Reshaping a minibinder for a bacterial Schlafen AlbA-2 protein

The starting design is an 87-residue minibinder that lays its first and third helices against a bacterial Schlafen AlbA-2 domain-containing protein, possibly represented here by a single domain. Every structure and every effect on binding below comes from a prediction model and its scoring of the interface, not from measurement.

Target: MEEERAQEIYNRIKEEGLKAIDDYILTRSSEELFLDFKKSADDGKGKTLHPNDRNNLAKAISGFGNSEGGVIIWGIDCSRDSDGADVARAKHPIENVARFVSLLQSAVSACTIPPHSKVENFSIAENGKNSGFVATLITKSTSAPHQCVNDYKYYMRAGSSFTPVPHAV

Starting binder: MSISQRIERLLVQLIFALRRNRDEEAPEYVRQLREALSQLPKEEIRKFLKQLEEFFERASGNLPPEQAEKESRFLREIIEAFDEENQ

Modelled complex:
């Protein structure tokens, strides 16, 4: 059921494209259990995936894969409003969405131990441009639990954040 | 594998089992967690149990009430094993 929810969100984004993006910002949508907004650390300008973007991808693969799945939308500035909620505030487009998708896809298998085999990326170009947004679907994993390679922590989705599982020192 | 890594792995396995309705696996994970935690100094046990409570409070907010209660029961089993030594 929760796996179906992440797929439903992803399918809507694929079907509606920019309309879905515009709706999230217009309604100031909050992040939720199955949905996370990210801007790229360098707006996708690099020829390699920025280390902060790689880290965010790895935490998400771990957190969503160990939980019930979810979707990242890259290219949206999600920040705290005056009420303290993290909401989709503004577009922060990825400079080259085709390249960014390729960079994300190339990084997936190295993000966690074991690797997650069911991560999909979909680009949404702005009208007449190479810039835009990317949606990443991370399904509930049959290979869970996944450990994030960068810090050797296991993450889970808790509310609207990726929370590391406690460890003893 | 260090004791810290073993504790972390067992906790993840317990959470995963409970969220996938494999409740029959949970007692063994709890038993092994209690055994592993008992190898730590008391202060480290207290710190871990506090982090564990905080983690479950954050993680349970979006769970169905029945699932949250189920996970809370297993959390209490772990904490109560050390209750006489904890505040």
């Amino acid at each position: 059921m929760e796996e179906e929810r992440a797929q439903e969100i992803y399918n809507r984004i694929k079907e509606e494209g920019l309309k879905a993006i515009d709706d999230y910002i217009l309604t100031r949508s909050s992040e939720e259990l199955f949905l996370d907004f990210k801007k790229s650390a360098d707006d996708g300008k690099g020829k390699t995936l920025h280390p902060n973007d790689r880290n965010n991808l790895a935490k998400a693969i771990s957190g969503f894969g160990n939980s019930e799945g979810g979707v990242i939308i890259w290219g949206i500035d999600c920040s705290r409003d005056s009420d303290g909620a993290d909401v989709a505030r503004a577009k922060h487009p990825i400079e080259n969405v085709a390249r960014f998708v390729s960079l994300l896809q190339s990084a997936v298998s190295a993000c966690t131990i074991p690797p997650h085999s069911k991560v999909e990326n979909f680009s949404i170009a702005e009208n007449g441009k190479n810039s835009g947004f990317v949606a990443t679907l991370i399904t509930k994993s049959t290979s869970a639990p996944h450990q994030c390679v960068n810090d050797y922590k296991y993450y889970m989705r808790a509310g609207s954040s990726f929370t590391p599982v406690p460890h003893a020192v | 594998m260090s004791i810290s890594q073993r504790i972390e792995r067992l906790l993840v396995q317990l959470i995963f089992a409970l969220r996938r309705n494999r409740d029959e696996e949970a007692p063994e994970y709890v038993r092994q967690l209690r055994e592993a935690l008992s190898q730590l100094p008391k202060e480290e046990i207290r710190k871990f149990l506090k982090q564990l409570e905080e983690f479950f409070e954050r993680a349970s907010g979006n769970l169905p009430p029945e699932q949250a209660e189920k996970e809370s029961r297993f959390l209490r089993e772990i904490i109560e094993a050390f209750d006489e030594e904890n505040q």

On the binder's first helix, Glu8, Leu11, Val12 and Ile15 cover the target's Pro145, Tyr154, Met156, Val165 and Pro166. On the third, Phe48, Gln51 and Phe55 gather around that same target proline. Each variant is compared with the incumbent, the best design so far, and swaps always refer to the binder.

The first swap, F48L, replaces a ring that rests on the target's Pro166, His167 and Ala168. The score is essentially unchanged, and Phe48 stays. Leucine reaches the same three residues, so an aromatic ring appears unnecessary here.

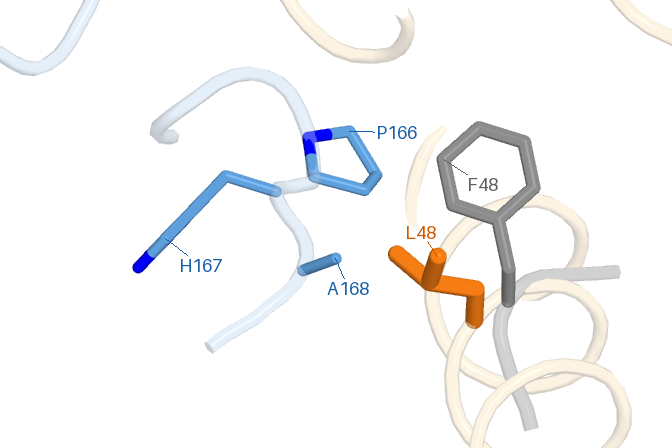
F48L beside target Pro166, His167 and Ala168, with the old side chain gray, the new one orange and the target's residues blue. Each close-up shows one of several predicted models, with close polar atoms joined by dashes; the text counts only contacts that most of the models share.

F48A cuts the same ring back to a methyl group. This is a predicted loss, and the model cannot place the binder with confidence. Taken with the leucine result, it suggests that the position needs hydrophobic bulk.

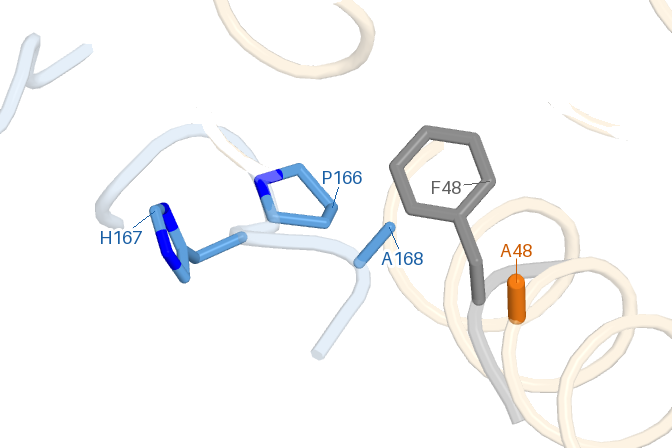
F48A with target Pro166, His167 and Ala168.

R58L changes a third-helix arginine that only grazes the target's Ala158, Gly159 and Thr163. The variant is superior by the score and becomes the incumbent. Leucine just brushes target Ala158, and binder Arg20 loses a hydrogen bond to the backbone of target Ser141, so the contacts do not explain the gain.

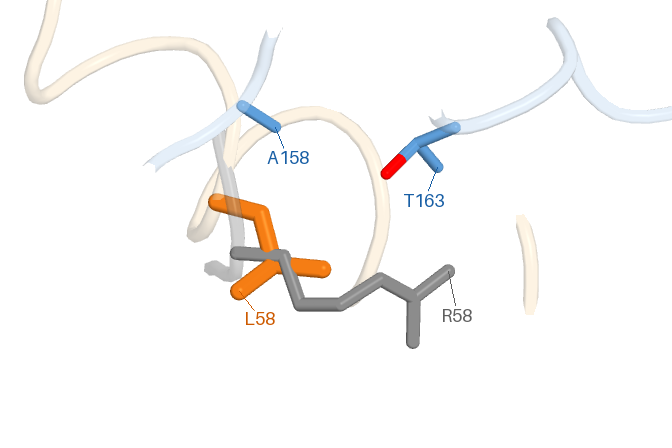
R58L with target Ala158 and Thr163.

Next door, A59V enlarges an alanine in faint contact with target Ala158. A predicted gain follows, and Val59 is kept. Valine lightly touches both Met156 and Ala158 on the target, perhaps filling a little space at the edge of the nonpolar patch.

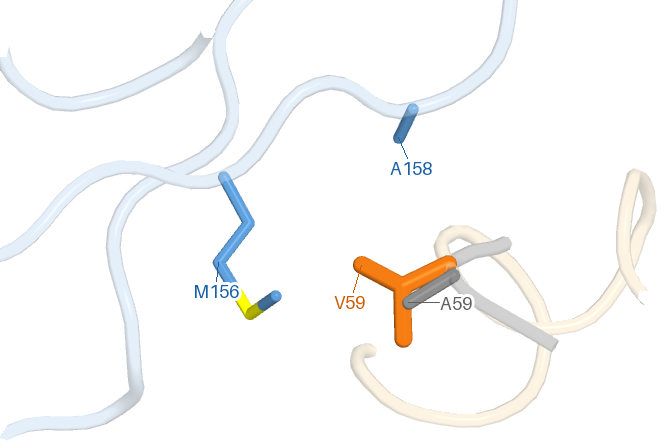
A59V with target Met156 and Ala158.

R20V moves to the end of the first helix. In the incumbent, Arg20 lies against target Lys140, despite their like charges, and again hydrogen bonds to the backbone of target Ser141. The swap brings a large predicted loss. Valine removes the charge repulsion but gives up the bond and hardly reaches the lysine, so it is probably too short to replace what arginine supplies.

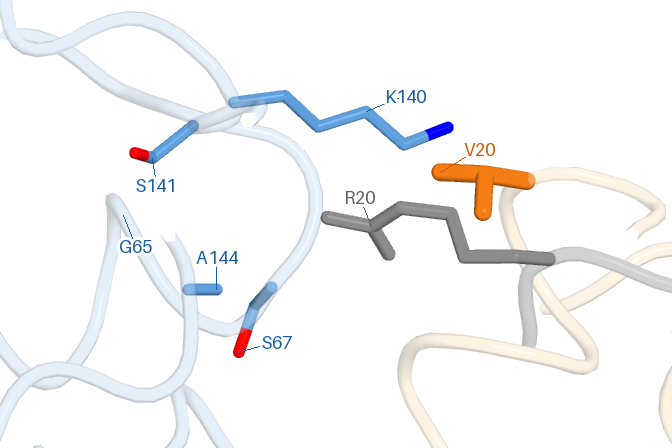
R20V with target Gly65, Ser67, Lys140, Ser141 and Ala144.

L11M and L52K arrive together. Leu11 sits on the target's Val165 and Pro166, while Leu52 skims that proline. The pair is far inferior by the score, and no reliable binding pose emerges. A lysine beside this nonpolar patch could be costly, as could a more flexible side chain on top of it, but the two effects cannot be separated.

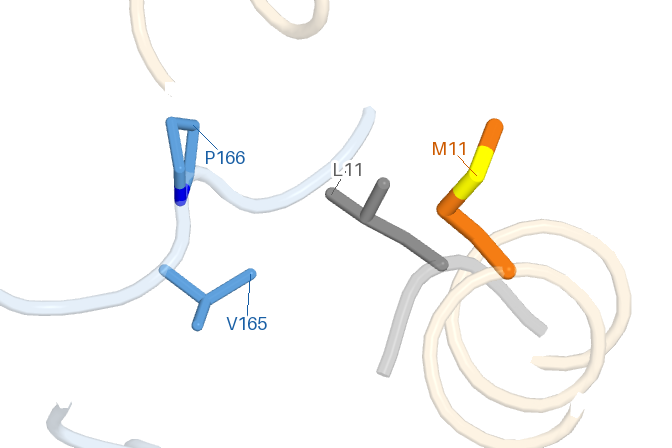
L11M with target Val165 and Pro166.

R20H revisits the arginine that meets target Lys140 and Ser141. The result is a predicted loss, milder than with valine. Histidine lies against the lysine and hydrogen bonds to it, which may partly compensate for the missing bond to the serine backbone.

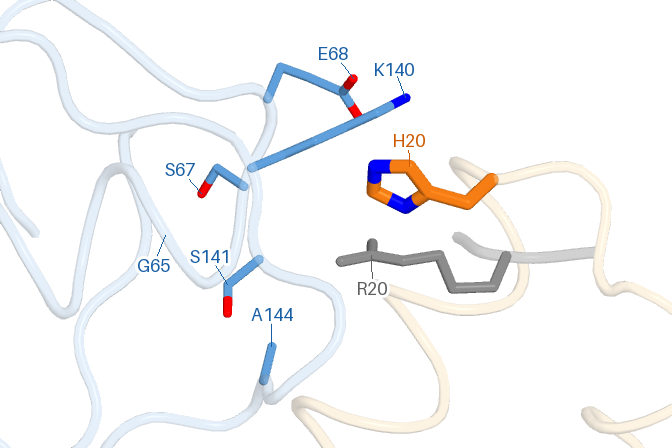
R20H with target Gly65, Ser67, Glu68, Lys140, Ser141 and Ala144.

F16T puts a small polar side chain in place of a ring resting on target Ala144. By the score it is superior, and it takes over as incumbent. Threonine contacts target Asn66, while binder Glu8 picks up contact with target Val165 and a hydrogen bond to target His167. Binder Leu11, meanwhile, slips off the target's Val165 and Pro166. These distant changes suggest that shedding the ring lets the helix settle differently.

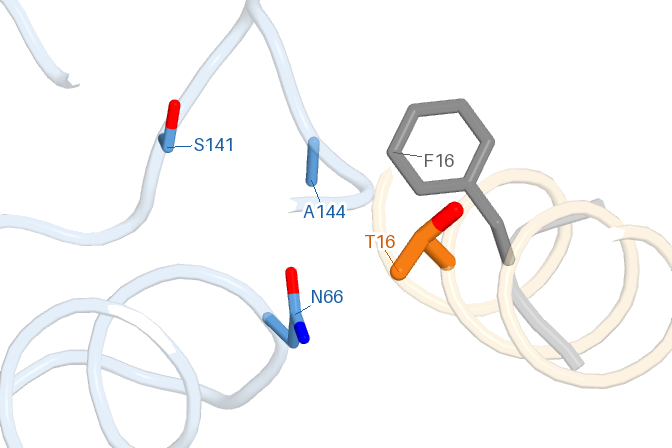
F16T with target Asn66, Ser141 and Ala144.

E8I exchanges that glutamate, with its contacts to target Val165 and His167, for a branched hydrocarbon. The predicted loss is large. Isoleucine touches the target's Tyr154 and Val165 but cannot hydrogen bond to the histidine, and a salt bridge between binder Arg19 and target Glu68 also disappears. Nonpolar contact seems a poor substitute for the polar link.

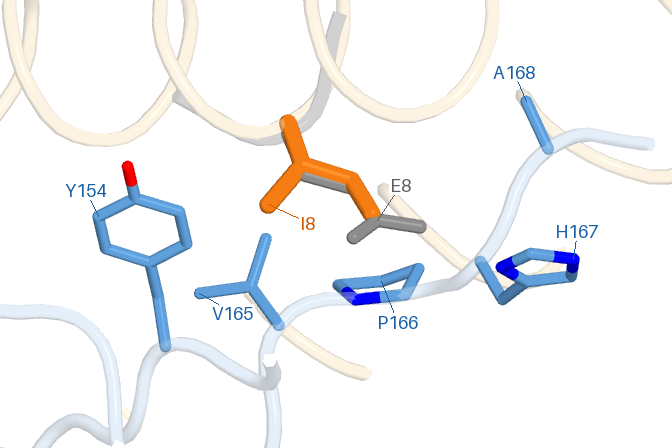
E8I with target Tyr154, Val165, Pro166, His167 and Ala168.

The next variant combines R20K and L40M. Arg20 now hydrogen bonds to the backbones of target Gly65, Ser67 and Ser141 as well as touching Lys140, and Leu40, in a binder loop, sits at the fringe of target Ala168 and Val169. This combination proves far inferior by the score. Methionine makes firmer contact with target Ala168, but the new lysine keeps only the contact with target Lys140. A positive charge without arginine's backbone bonds is a plausible cause, though neither swap is tested alone.

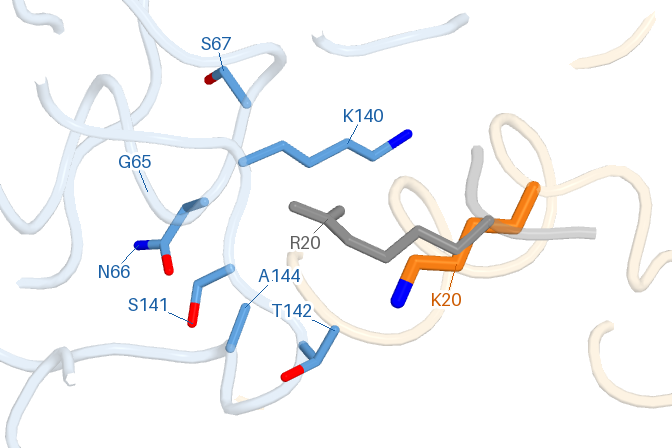
R20K with target Gly65, Asn66, Ser67, Lys140, Ser141, Thr142 and Ala144.

N62Q lengthens a binder loop residue that leans on target Leu33. There is no clear predicted gain or loss, so Asn62 remains. Glutamine makes the same contact, and either amide seems to serve.

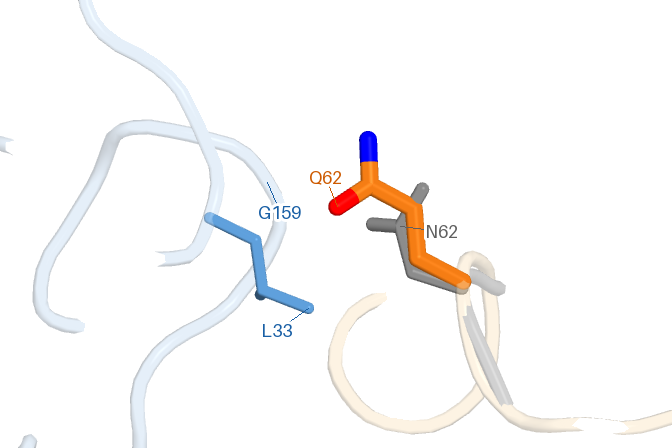
N62Q with target Leu33 and Gly159.

Q13L and E44T alter residues that touch target Pro145 and Val169, respectively. The variant scores about level with the incumbent, and neither swap is retained. Leucine holds the proline contact, while threonine only brushes target Ala168. Both positions may be tolerant, or the effects may cancel.

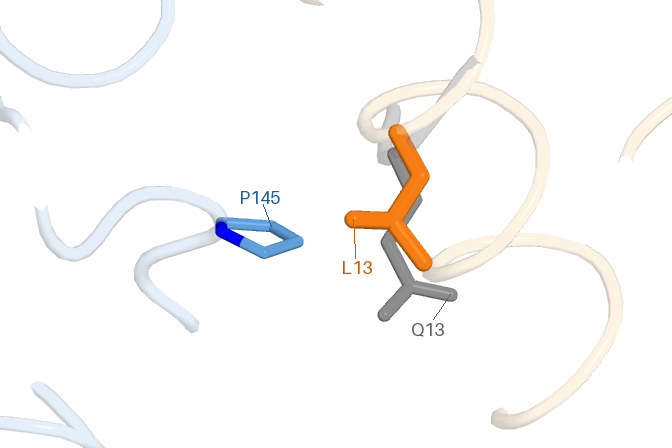
Q13L with target Pro145.

R20L is paired with L58K. The first swap removes the arginine bonded to the backbones of target Gly65, Ser67 and Ser141, and the second replaces a leucine that skims target Ala158, Gly159 and Thr163. Together they give a predicted gain, and both enter the incumbent. Leu20 rests on target Thr142, binder Thr16 adds target Pro145, and binder Leu11 returns to the target's Val165 and Pro166. Lys58 remains as peripheral as its predecessor. Leucine may have the reach that valine lacks, offering a nonpolar alternative to arginine's bonds, but the credit belongs to the pair.

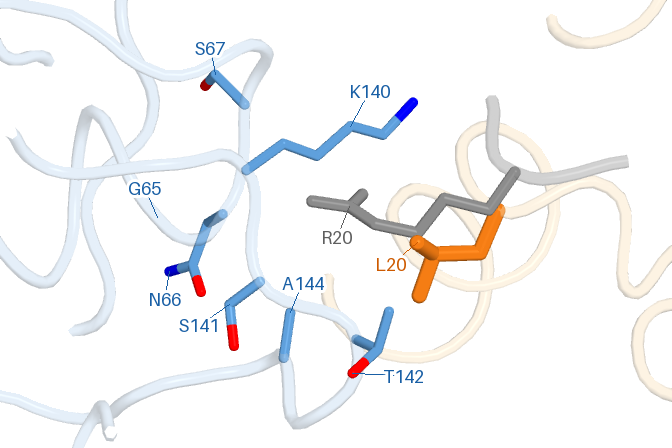
R20L with target Gly65, Asn66, Ser67, Lys140, Ser141, Thr142 and Ala144.

R19Q changes an arginine that lies on target Met156 and shares a backbone hydrogen bond with target Lys140. A large predicted loss results. In a shifted pose, glutamine touches the target's Leu33 and Ala158 and bonds to the backbones of its Arg157 and Gly159. These new contacts do not make up the difference, suggesting that arginine's length or charge helps hold the better-scoring arrangement.

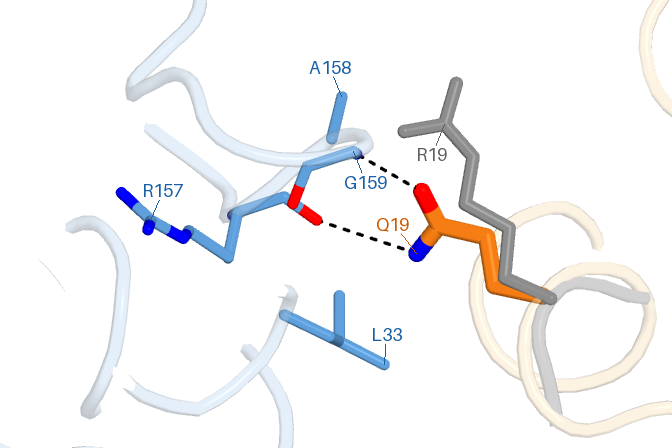
R19Q with target Leu33, Arg157, Ala158 and Gly159, the old binder laid onto the new pose.

L20A trims the leucine that sits on target Thr142. This variant is far inferior by the score. Alanine scarcely reaches target Lys140, and the binder's Leu11, Val12 and Thr16 each lose a contact. As with valine, a short side chain seems unable to anchor this end of the helix.

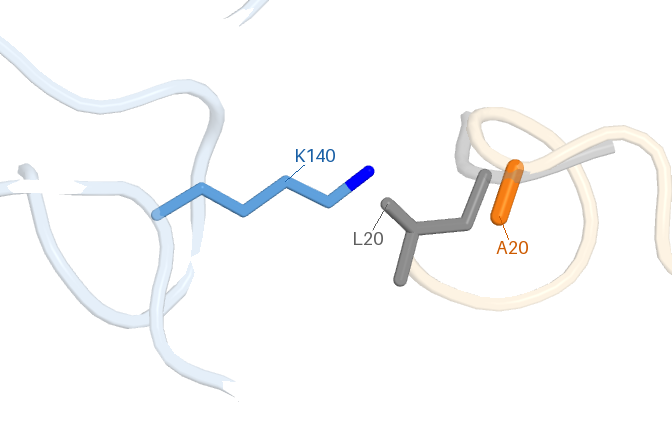
L20A with target Lys140, the old binder laid onto the new pose.

The best design overall is therefore the incumbent from the R20L and L58K variant. It differs from the start by F16T, R20L, R58K and A59V, is far superior to it by the score, and has a confidently predicted interface.

Final binder: MSISQRIERLLVQLITALRLNRDEEAPEYVRQLREALSQLPKEEIRKFLKQLEEFFEKVSGNLPPEQAEKESRFLREIIEAFDEENQ

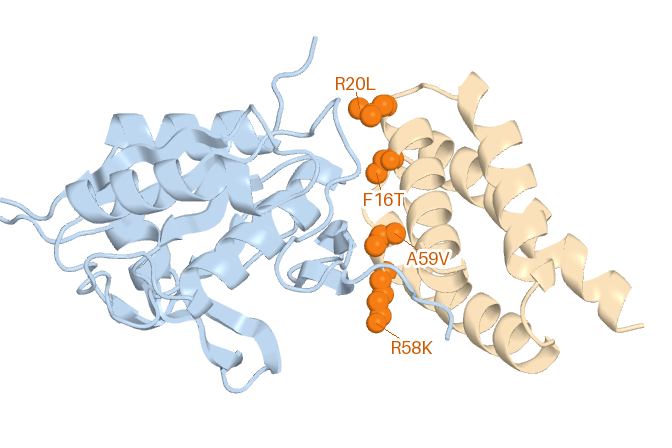
The whole final complex, with the target pale blue, the binder pale orange and the side chains that differ from the start as orange spheres.

For this target, the predictions favor nonpolar cover over Pro145, Tyr154, Met156, Val165 and Pro166. The binder supplies much of it through Leu11, Val12, Ile15 and Phe55, although none of these is varied alone. Binder position 48 needs bulk against the target's Pro166 and Ala168, from either phenylalanine or leucine. Around that core, the model prefers Glu8 for its bond to target His167, Arg19 across target Met156, threonine over phenylalanine at 16, and valine over alanine at 59. At binder position 20, the top design, which also carries Lys58, has leucine against target Thr142, while arginine outscores valine and histidine.

The predictions argue against alanine at binder position 48, short side chains at 20, isoleucine at 8 and glutamine at 19, and against pairing L11M with L52K or R20K with L40M. Binder position 62 looks forgiving, and 13 and 44 may be too.